Side-chain swaps in an antibody against a Bacteroidales nucleotidyltransferase domain

The target is a polymerase beta nucleotidyltransferase domain-containing protein from Bacteroidales: MYGLTDNELEKLCNLFRKHEEIEQAVLYGSRAKGNFKPFSDIDITLMGDRLTYNTLSSLSDEIDDLLLPYSVDLSIYGKLKNADLLEHIHRMGIPIFSRPSN

The starting binder is an antibody Fv: VH: EVQLVESGGGLVQPGRSLRLSCAASGFTGITPQMNWVRQAPGKGLEWVSGIREVGGIISYADSVQGRFTISRDNGKNSLYLQMNSLRAEDTALYFCAKSGFFEGGGFGIDVWGQGTMVTVSS VL: QSELTQPRSVSGSPGQSVTISCTGSSSNIGDDNFVHWYQQHPGKAPKLLISGDSIRPSGVPDRFSGSKSGNTASLTISGLQAEDEADYYCQSDDTSTKTEVFGTGTDVTVL

Computed backbone of the complex, before any changes:
């Protein structure tokens, strides 16, 4: 799915689940469009009111420990400023993790 | 659970103004886009305007550009539609609606209010 | 301003399948746009039925399925039930105008 095995996707989602401040993780870029190459970066933007750059740093380290054959680029959706990127995410973004609401 | 309740509809004469409000409750995070969608009696859905929380991006349908203004008050969880220079063709049930990211939902308009009726007639 | 074209009506008997088409242009239905589907019963607000071309939100029966090919999206209702009698709308983002666009709507009748 999106060029990831079910096991790889589940590993990523388990990491997202561990960080309570992550409400959703949204895939975008070539993997969301389906036109990616085998080792293309995985572009993920994170949603949540309590996200910080420390969250990204910790998560990046944890993802590096998974030893995936590609890079995962992380950002915080609420801090994005580039209009073209926001338009792309809104048009083509795919939620790959969502925390259940009560 | 997110709930949306519209108010401010009514009967107005052409050329006059009206302000619609939408009270939102139960928000649990960033909402990508809030929308106004209208439906004239016996007709289909027409998207009117949207406002994106991130980036402050606002868009309008051509039919209302320059006459309608969407705004949001995050402190009160309220969405507004200021409608100026109203015309008979603006007669419709106006829905407040939320686009969002829910598990299995993608970016569709996932929460709708019940609508508030606007009638523009002499 | 009907930019997404749907048939005015379709009908089927209980248990049969019906398919509703939604045709647009390259700026609103294609590789760079998701299509969403809504069900609207008389006097009620619309309900999101299909998101992201083919994803069912929680609580939507699996007899509803969506697909997209070229500039056309399709909603299929398999195992048609009386409660499926409603109006159905497709919706997408138009990349040239940067607006949301609804389809013309389809009245589904269960015979």
């Amino acid at each position: 799915m999106y060029g990831l095995t079910d096991n790889e996707l589940e590993k990523l989602c388990n990491l997202f689940r561990k960080h309570e401040e992550i409400e959703q993780a949204v895939l975008y870029g070539s993997r969301a469009k389906g036109n990616f190459k085998p080792f293309s970066d995985i572009d993920i933007t994170l949603m949540g009111d309590r996200l910080t750059y420390n969250t990204l740093s910790s998560l990046s380290d944890e993802i590096d420990d998974l030893l995936l054959p590609y890079s995962v680029d992380l950002s915080i959706y609420g801090k994005l400023k580039n209009a073209d990127l926001l338009e792309h995410i809104h048009r083509m973004g795919i939620p790959i993790f969502s925390r259940p609401s009560n | 659970e997110v709930q949306l309740v519209e108010s401010g509809g009514g009967l107005v004469q052409p050329g006059r103004s009206l302000r619609l409000s939408c009270a939102a409750s139960g928000f649990t995070g960033i909402t990508p886009q809030m929308n106004w969608v209208r439906q004239a009696p016996g007709k289909g859905l027409e998207w009117v305007s949207g406002i994106r929380e991130v980036g402050g991006i606002i868009s309008y349908a051509d039919s209302v550009q320059g006459r309608f203004t969407i705004s949001r008050d995050n402190g009160k969880n309220s969405l507004y539609l200021q409608m100026n220079s109203l015309r008979a063709e603006d007669t419709a049930l106006y829905f407040c609606a939320k686009s969002g990211f829910f598990e299995g939902g993608g970016f569709g308009i996932d929460v709708w209010g019940q609508g508030t009726m606007v009638t523009v007639s002499s | 301003q009907s930019e997404l074209t749907q048939p005015r009506s379709v009908s089927g008997s209980p248990g049969q399948s019906v398919t509703i088409s939604c045709t647009g242009s390259s700026s609103n239905i294609g590789d760079d746009n998701f299509v969403h589907w809504y069900q609207q019963h008389p006097g009620k607000a619309p309900k999101l039925l299909i998101s992201g071309d083919s994803i069912r939100p929680s609580g939507v029966p699996d007899r509803f399925s969506g697909s997209k090919s070229g500039n056309t999206a399709s909603l299929t209702i398999s195992g048609l039930q009386a409660e499926d009698e409603a109006d159905y709308y497709c919706q997408s983002d138009d990349t040239s105008t940067k607006t949301e666009v609804f389809g013309t709507g389809t009245d589904v009748t269960v015979l």

Binder residues are marked heavy or light and numbered sequentially along each chain; all others belong to the target. The site spans a helical stretch from Leu86 to Met92, nearby Tyr77, and largely nonpolar strand residues such as Val26, Met47 and Ile94. All structures and binding effects here come from prediction, not from experiment. Each trial modifies the baseline, the best design so far.

Trial 1 pairs heavy Arg52→Met with light Phe34→Ile. The arginine hydrogen-bonds to His90, and the phenylalanine rests on Met92 and Ile94. The variant scores level with the baseline. Methionine meets Leu86 and His90, while isoleucine keeps only Met92. New packing may offset the lost contacts, and neither swap is kept.

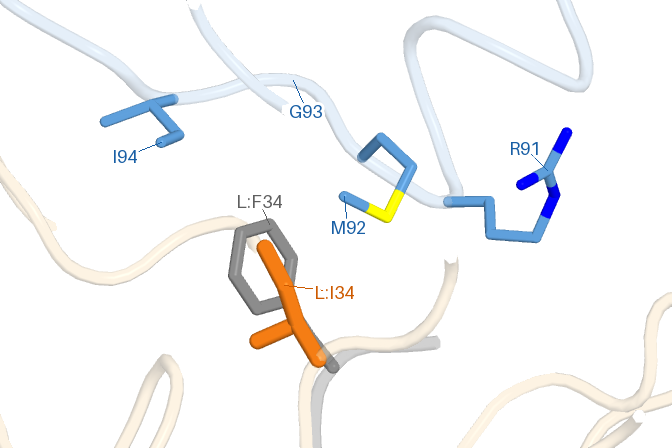
Light Phe34→Ile beside target Arg91 to Ile94, with the old side chain gray, the new one orange and target residues blue. Here and below, any dashes link polar atoms that lie close in one sampled model; the text counts only contacts that most of the models share.

Trial 2 combines light Asp32→Val and light Phe34→Trp. The aspartate has a salt bridge to Lys33 and a backbone hydrogen bond to Arg91; the ring covers Met92 and Ile94. The prediction is essentially unchanged, so the baseline stays. Valine touches Met92, and tryptophan lies against Ile94 and bonds to the Gly93 backbone, perhaps an even trade.

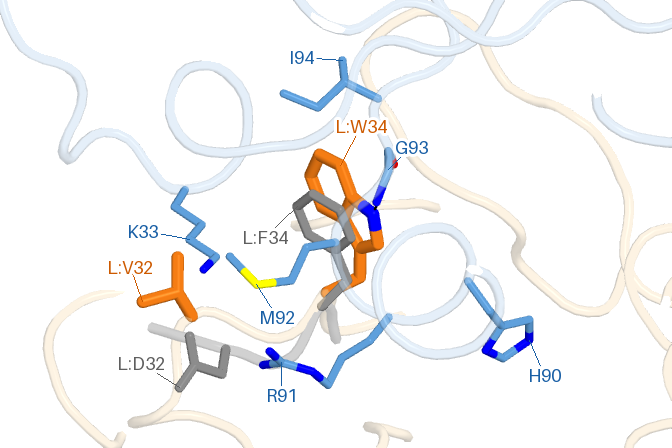
Light Phe34→Trp and Asp32→Val near target Lys33 and His90 to Ile94.

Trial 3 makes heavy Gly106→Val in CDR-H3, where the glycine grazes Pro95. It scores far below the baseline. No reliable complex emerges; the loop probably needs either glycine's small size or its freedom of backbone angles.

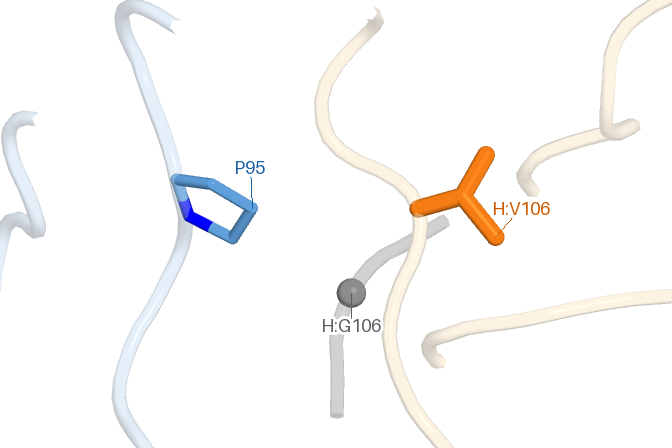
Heavy Gly106→Val, laid onto the baseline pose beside target Pro95.

Trial 4 reverses a charge with light Asp32→Lys, at the residue that engages Lys33 and Arg91. The result is about a tie, and the swap is dropped. Lysine only brushes Arg91 and Met92, so the salt bridge seems dispensable, although new contacts from heavy Glu103 to Ile96, Phe97 and Ser98 may compensate.

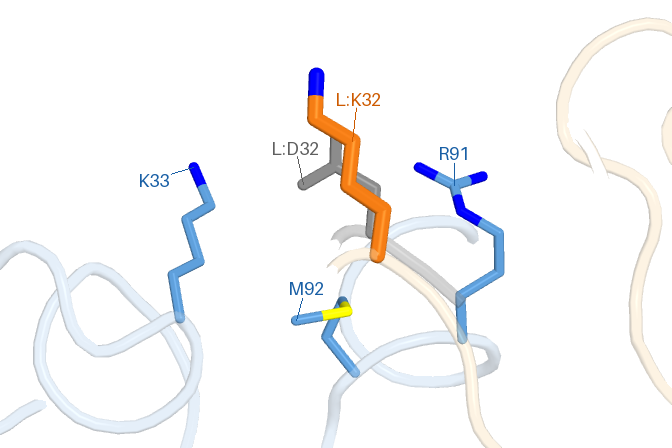
Light Asp32→Lys with target Lys33, Arg91 and Met92.

Trial 5 joins light Phe34→Tyr, over Met92 and Ile94, with light Thr95→Val, against Arg91. The pair comes out ahead in the prediction and becomes the baseline. Tyrosine retains Met92 and valine retains Arg91, which explains little. The gain may lie elsewhere: heavy Phe101 trades packing against Gln24 for Ile89 and His90, and heavy Gly106 bonds backbone to backbone with Gly93.

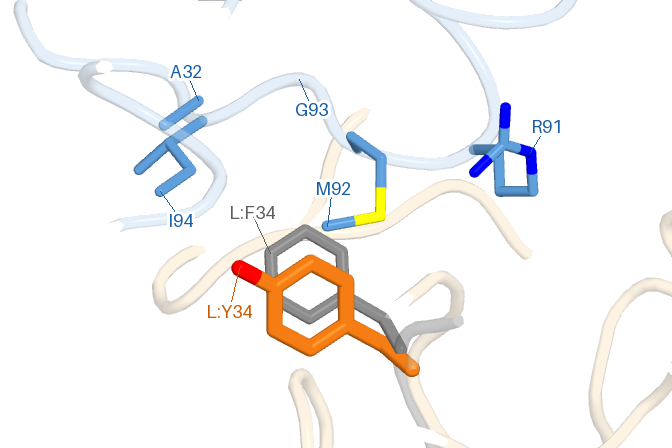
Light Phe34→Tyr near target Ala32 and Arg91 to Ile94.

Trial 6 applies the reversion light Tyr34→Phe along with light Asp93→Tyr. The outgoing tyrosine touches Met92, while the aspartate scarcely reaches His90 and Arg91. This design is superior by the score, and both swaps carry forward. Phenylalanine regains Ile94, light Tyr93 hydrogen-bonds to Glu87 and leans on His90, and light Glu100 gains a bond to His90. Replacing an acid near Glu87 with an aromatic donor plausibly helps, though that swap is not isolated here.

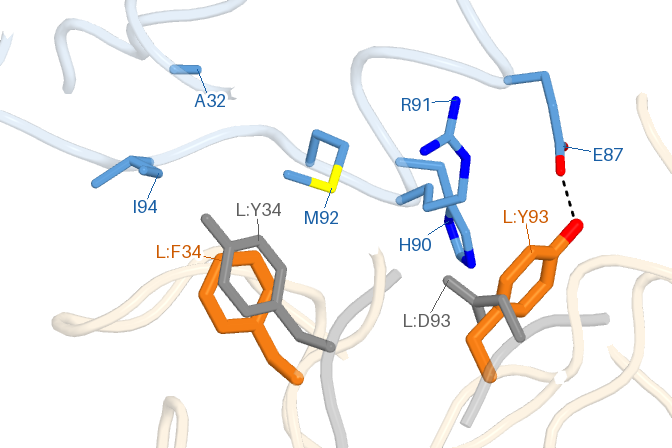
Light Tyr34→Phe and Asp93→Tyr among target Glu87, His90, Met92 and Ile94.

Trial 7 tests light Glu100→Met, replacing a hydrogen-bond partner of His90. The variant falls far behind in the prediction. Methionine finds no lasting contact, and the baseline's salt bridge from heavy Arg52 to Glu87 also disappears. The carboxylate likely supports a polar network around the helix.

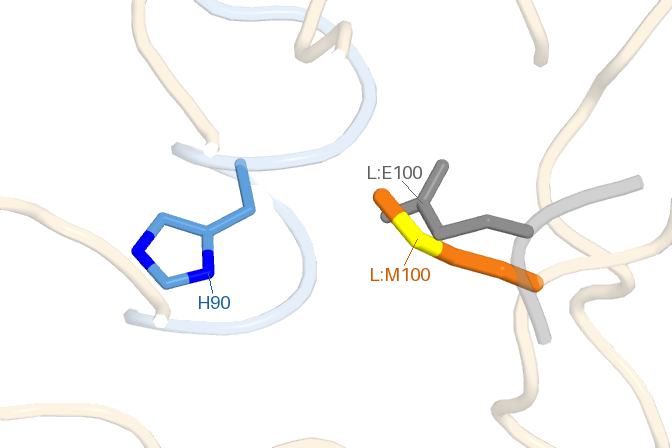
Light Glu100→Met beside target His90.

Trial 8 introduces heavy Glu103→Thr and light Phe34→Arg. The glutamate skims Pro95, and the phenylalanine sits on Met92 and Ile94. Together they score below the baseline. Threonine makes no stable contact, whereas arginine keeps the packing and bonds to the backbones of Ala32 and Met92. Placing a charge on nonpolar surface may cost more than those bonds return, but either swap could be responsible.

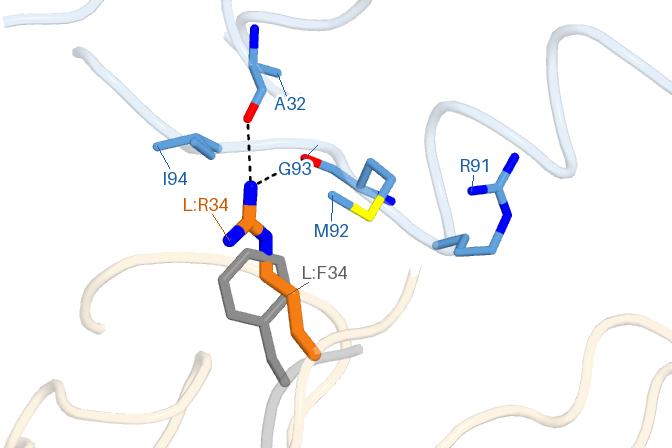
Light Phe34→Arg with target Ala32 and Arg91 to Ile94.

Trial 9 takes heavy Arg52→His and heavy Phe107→Gln. Both old residues press against His90, and the arginine also bridges to Glu87. By the score, the result is inferior. Both replacements hydrogen-bond to His90, glutamine to its backbone, but the salt bridge and the light Glu100 bond are lost. The new bonds appear to be poor substitutes.

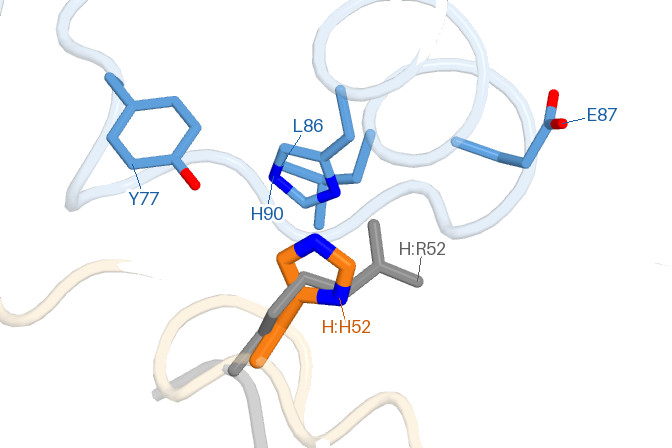
Heavy Arg52→His among target Tyr77, Leu86, Glu87 and His90.

Trial 10 couples heavy Phe101→Ser with heavy Gly106→Tyr. The ring lies in a patch including Val26, Met47, Tyr77, Ile89 and Pro95, and the glycine bonds to the Gly93 backbone. The design scores far below the baseline. It cannot be placed with confidence; lost hydrophobic packing and crowding of the loop are both plausible causes.

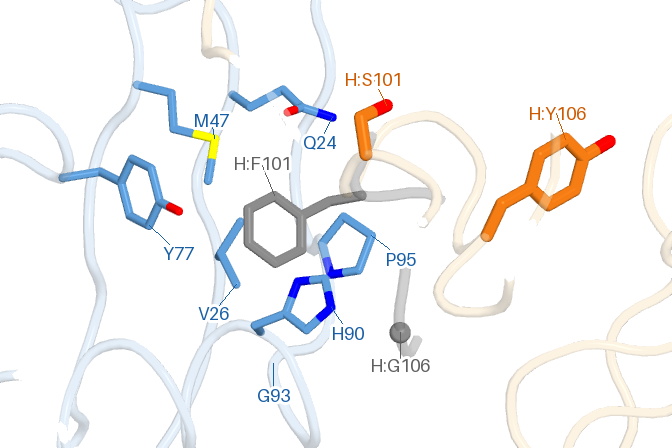
Heavy Phe101→Ser and Gly106→Tyr near target Val26, Met47, Tyr77, Gly93 and Pro95.

Trial 11 makes light Asp32→Ala and light Glu100→Tyr. In this baseline the aspartate only grazes Lys33, Arg91 and Met92, while the glutamate bonds to His90. The prediction puts the variant far behind, with no dependable binding geometry. Trials 4 and 7 suggest that losing the glutamate is the likelier cause.

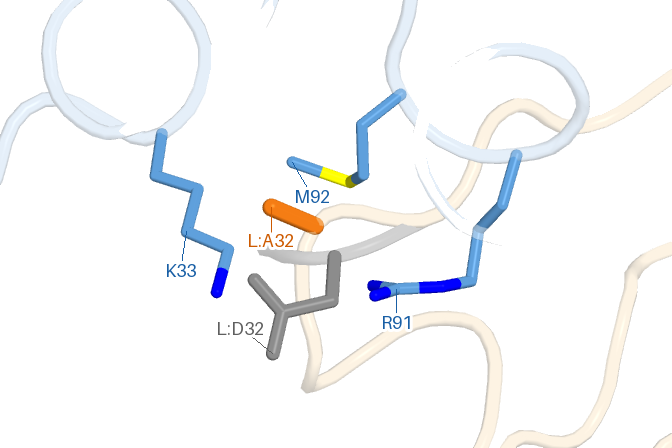
Light Asp32→Ala beside target Lys33, Arg91 and Met92.

Trial 12 exchanges two rings through heavy Phe101→Tyr and heavy Phe107→Leu. The first occupies the patch around Val26 and Met47, and the second touches His90. This pair scores below the baseline. Tyrosine bonds to the Ile89 backbone but leaves Val26 and Tyr77; leucine still meets His90. The hydroxyl may displace the ring, or leucine may cover the histidine less well.

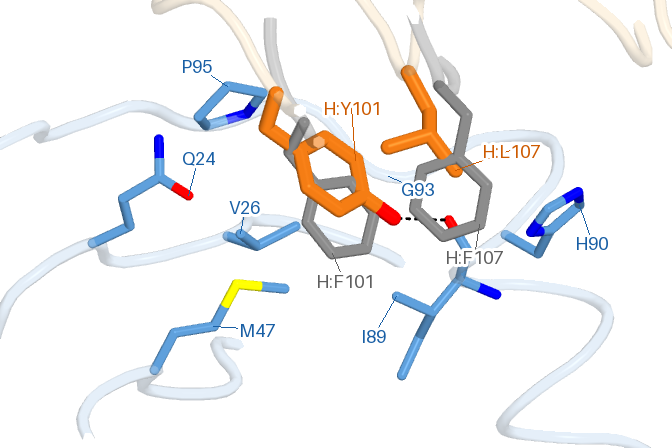
Heavy Phe101→Tyr and Phe107→Leu with target Val26, Met47, Ile89 and His90.

Trial 13 combines heavy Phe107→Asp with light Tyr93→Phe. Both original rings contact His90, and the tyrosine bonds to Glu87. The variant is far inferior by the score. Its position on the target is uncertain, but an acid in place of a packed ring and a missing hydroxyl could each contribute.

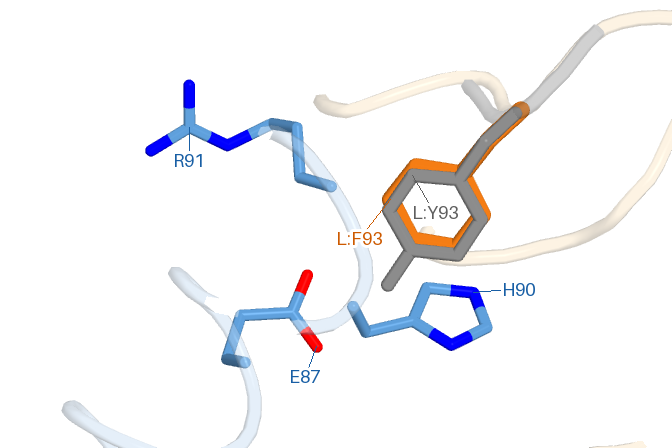
Light Tyr93→Phe, laid onto the baseline pose near target Glu87, His90 and Arg91.

Trial 14 makes the single swap heavy Glu103→Leu, where the glutamate hardly reaches Pro95. It scores above the baseline and is kept. Leucine lies along Pro95, Ile96 and Phe97, heavy Gly104 gains a backbone bond to Pro95, and heavy Gln33 meets His90. A nonpolar side chain apparently suits this strand enough to outweigh hydrogen bonds lost by heavy Arg52 and heavy Phe101.

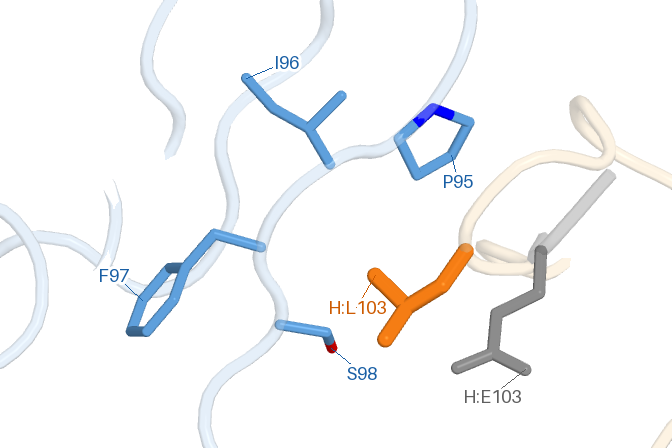
Heavy Glu103→Leu beside target Pro95 to Ser98.

Trial 15 pairs heavy Phe102→Arg with heavy Gly106→Asp. Both old residues lightly touch Pro95, and the glycine also brushes Gly93. The design comes out far behind in the prediction. There is no trustworthy complex to inspect, but trial 3 points to the glycine swap, without clearing the arginine.

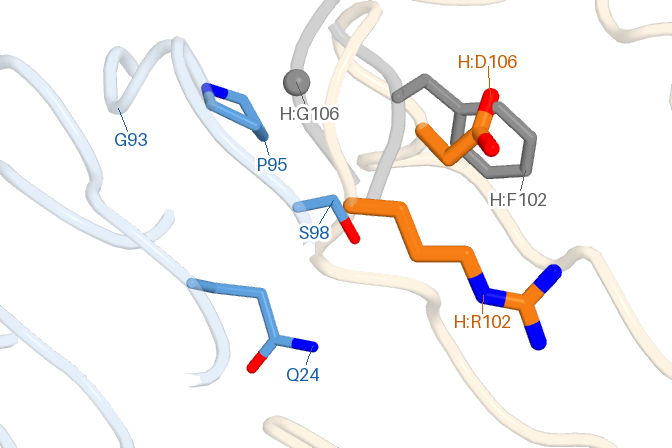
Heavy Gly106→Asp and Phe102→Arg, laid onto the baseline pose near target Gln24, Gly93, Pro95 and Ser98.

Trial 16 tests light Tyr93→Ser, where the tyrosine bonds to Glu87 and rests against His90 and Arg91. Serine is inferior by the score. It hydrogen-bonds to His90 but loses the packing and the link to Glu87, suggesting that a hydroxyl needs the ring's reach and bulk here.

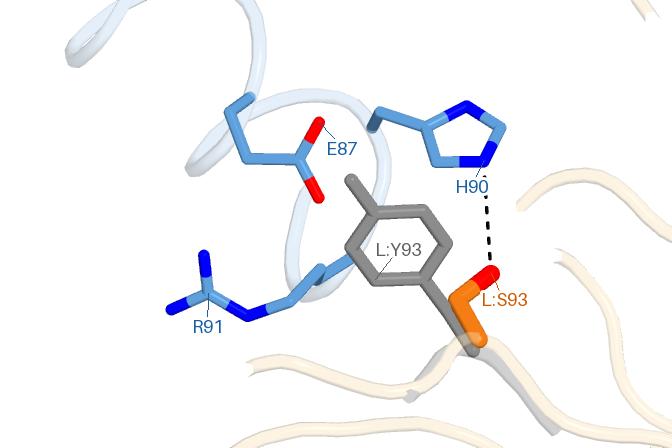
Light Tyr93→Ser with target Glu87, His90 and Arg91.

The best design is that of trial 14, carrying light Thr95→Val, light Asp93→Tyr and heavy Glu103→Leu. It scores far above the start, and its interface is predicted with moderate confidence. Its sequence is: VH: EVQLVESGGGLVQPGRSLRLSCAASGFTGITPQMNWVRQAPGKGLEWVSGIREVGGIISYADSVQGRFTISRDNGKNSLYLQMNSLRAEDTALYFCAKSGFFLGGGFGIDVWGQGTMVTVSS VL: QSELTQPRSVSGSPGQSVTISCTGSSSNIGDDNFVHWYQQHPGKAPKLLISGDSIRPSGVPDRFSGSKSGNTASLTISGLQAEDEADYYCQSYDVSTKTEVFGTGTDVTVL

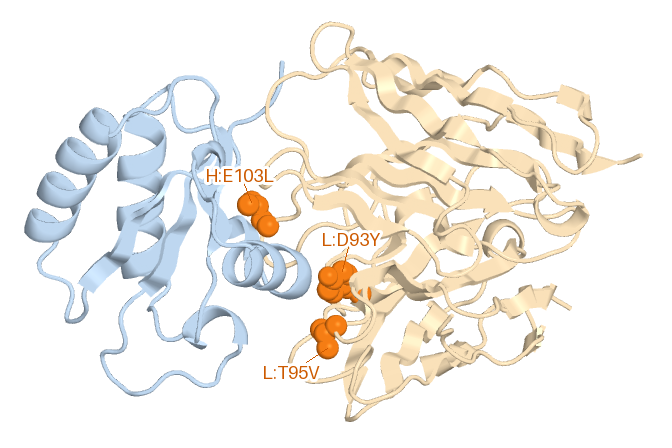
The whole final complex, with the target pale blue, the binder pale orange and side chains that differ from the start as orange spheres.

Against this target, the predictions favor nonpolar side chains over the strands: heavy Phe101 on Val26 and Met47, heavy Leu103 along Pro95 to Phe97, and heavy Phe107 between Val26 and His90. At the helix they favor long polar partners, with light Glu100 bonding to His90, and light Tyr93 and heavy Arg52 engaging Glu87. Support for those phenylalanines and the arginine comes only from paired swaps, and methionine is tolerated at heavy 52 in the starting design.

Light 32 appears permissive, and light 34 accepts several hydrophobic or aromatic residues over Met92. The predictions disfavor replacing heavy Gly106 or light Glu100, shrinking light Tyr93 and, less certainly, putting small polar or charged groups where the binder's rings pack.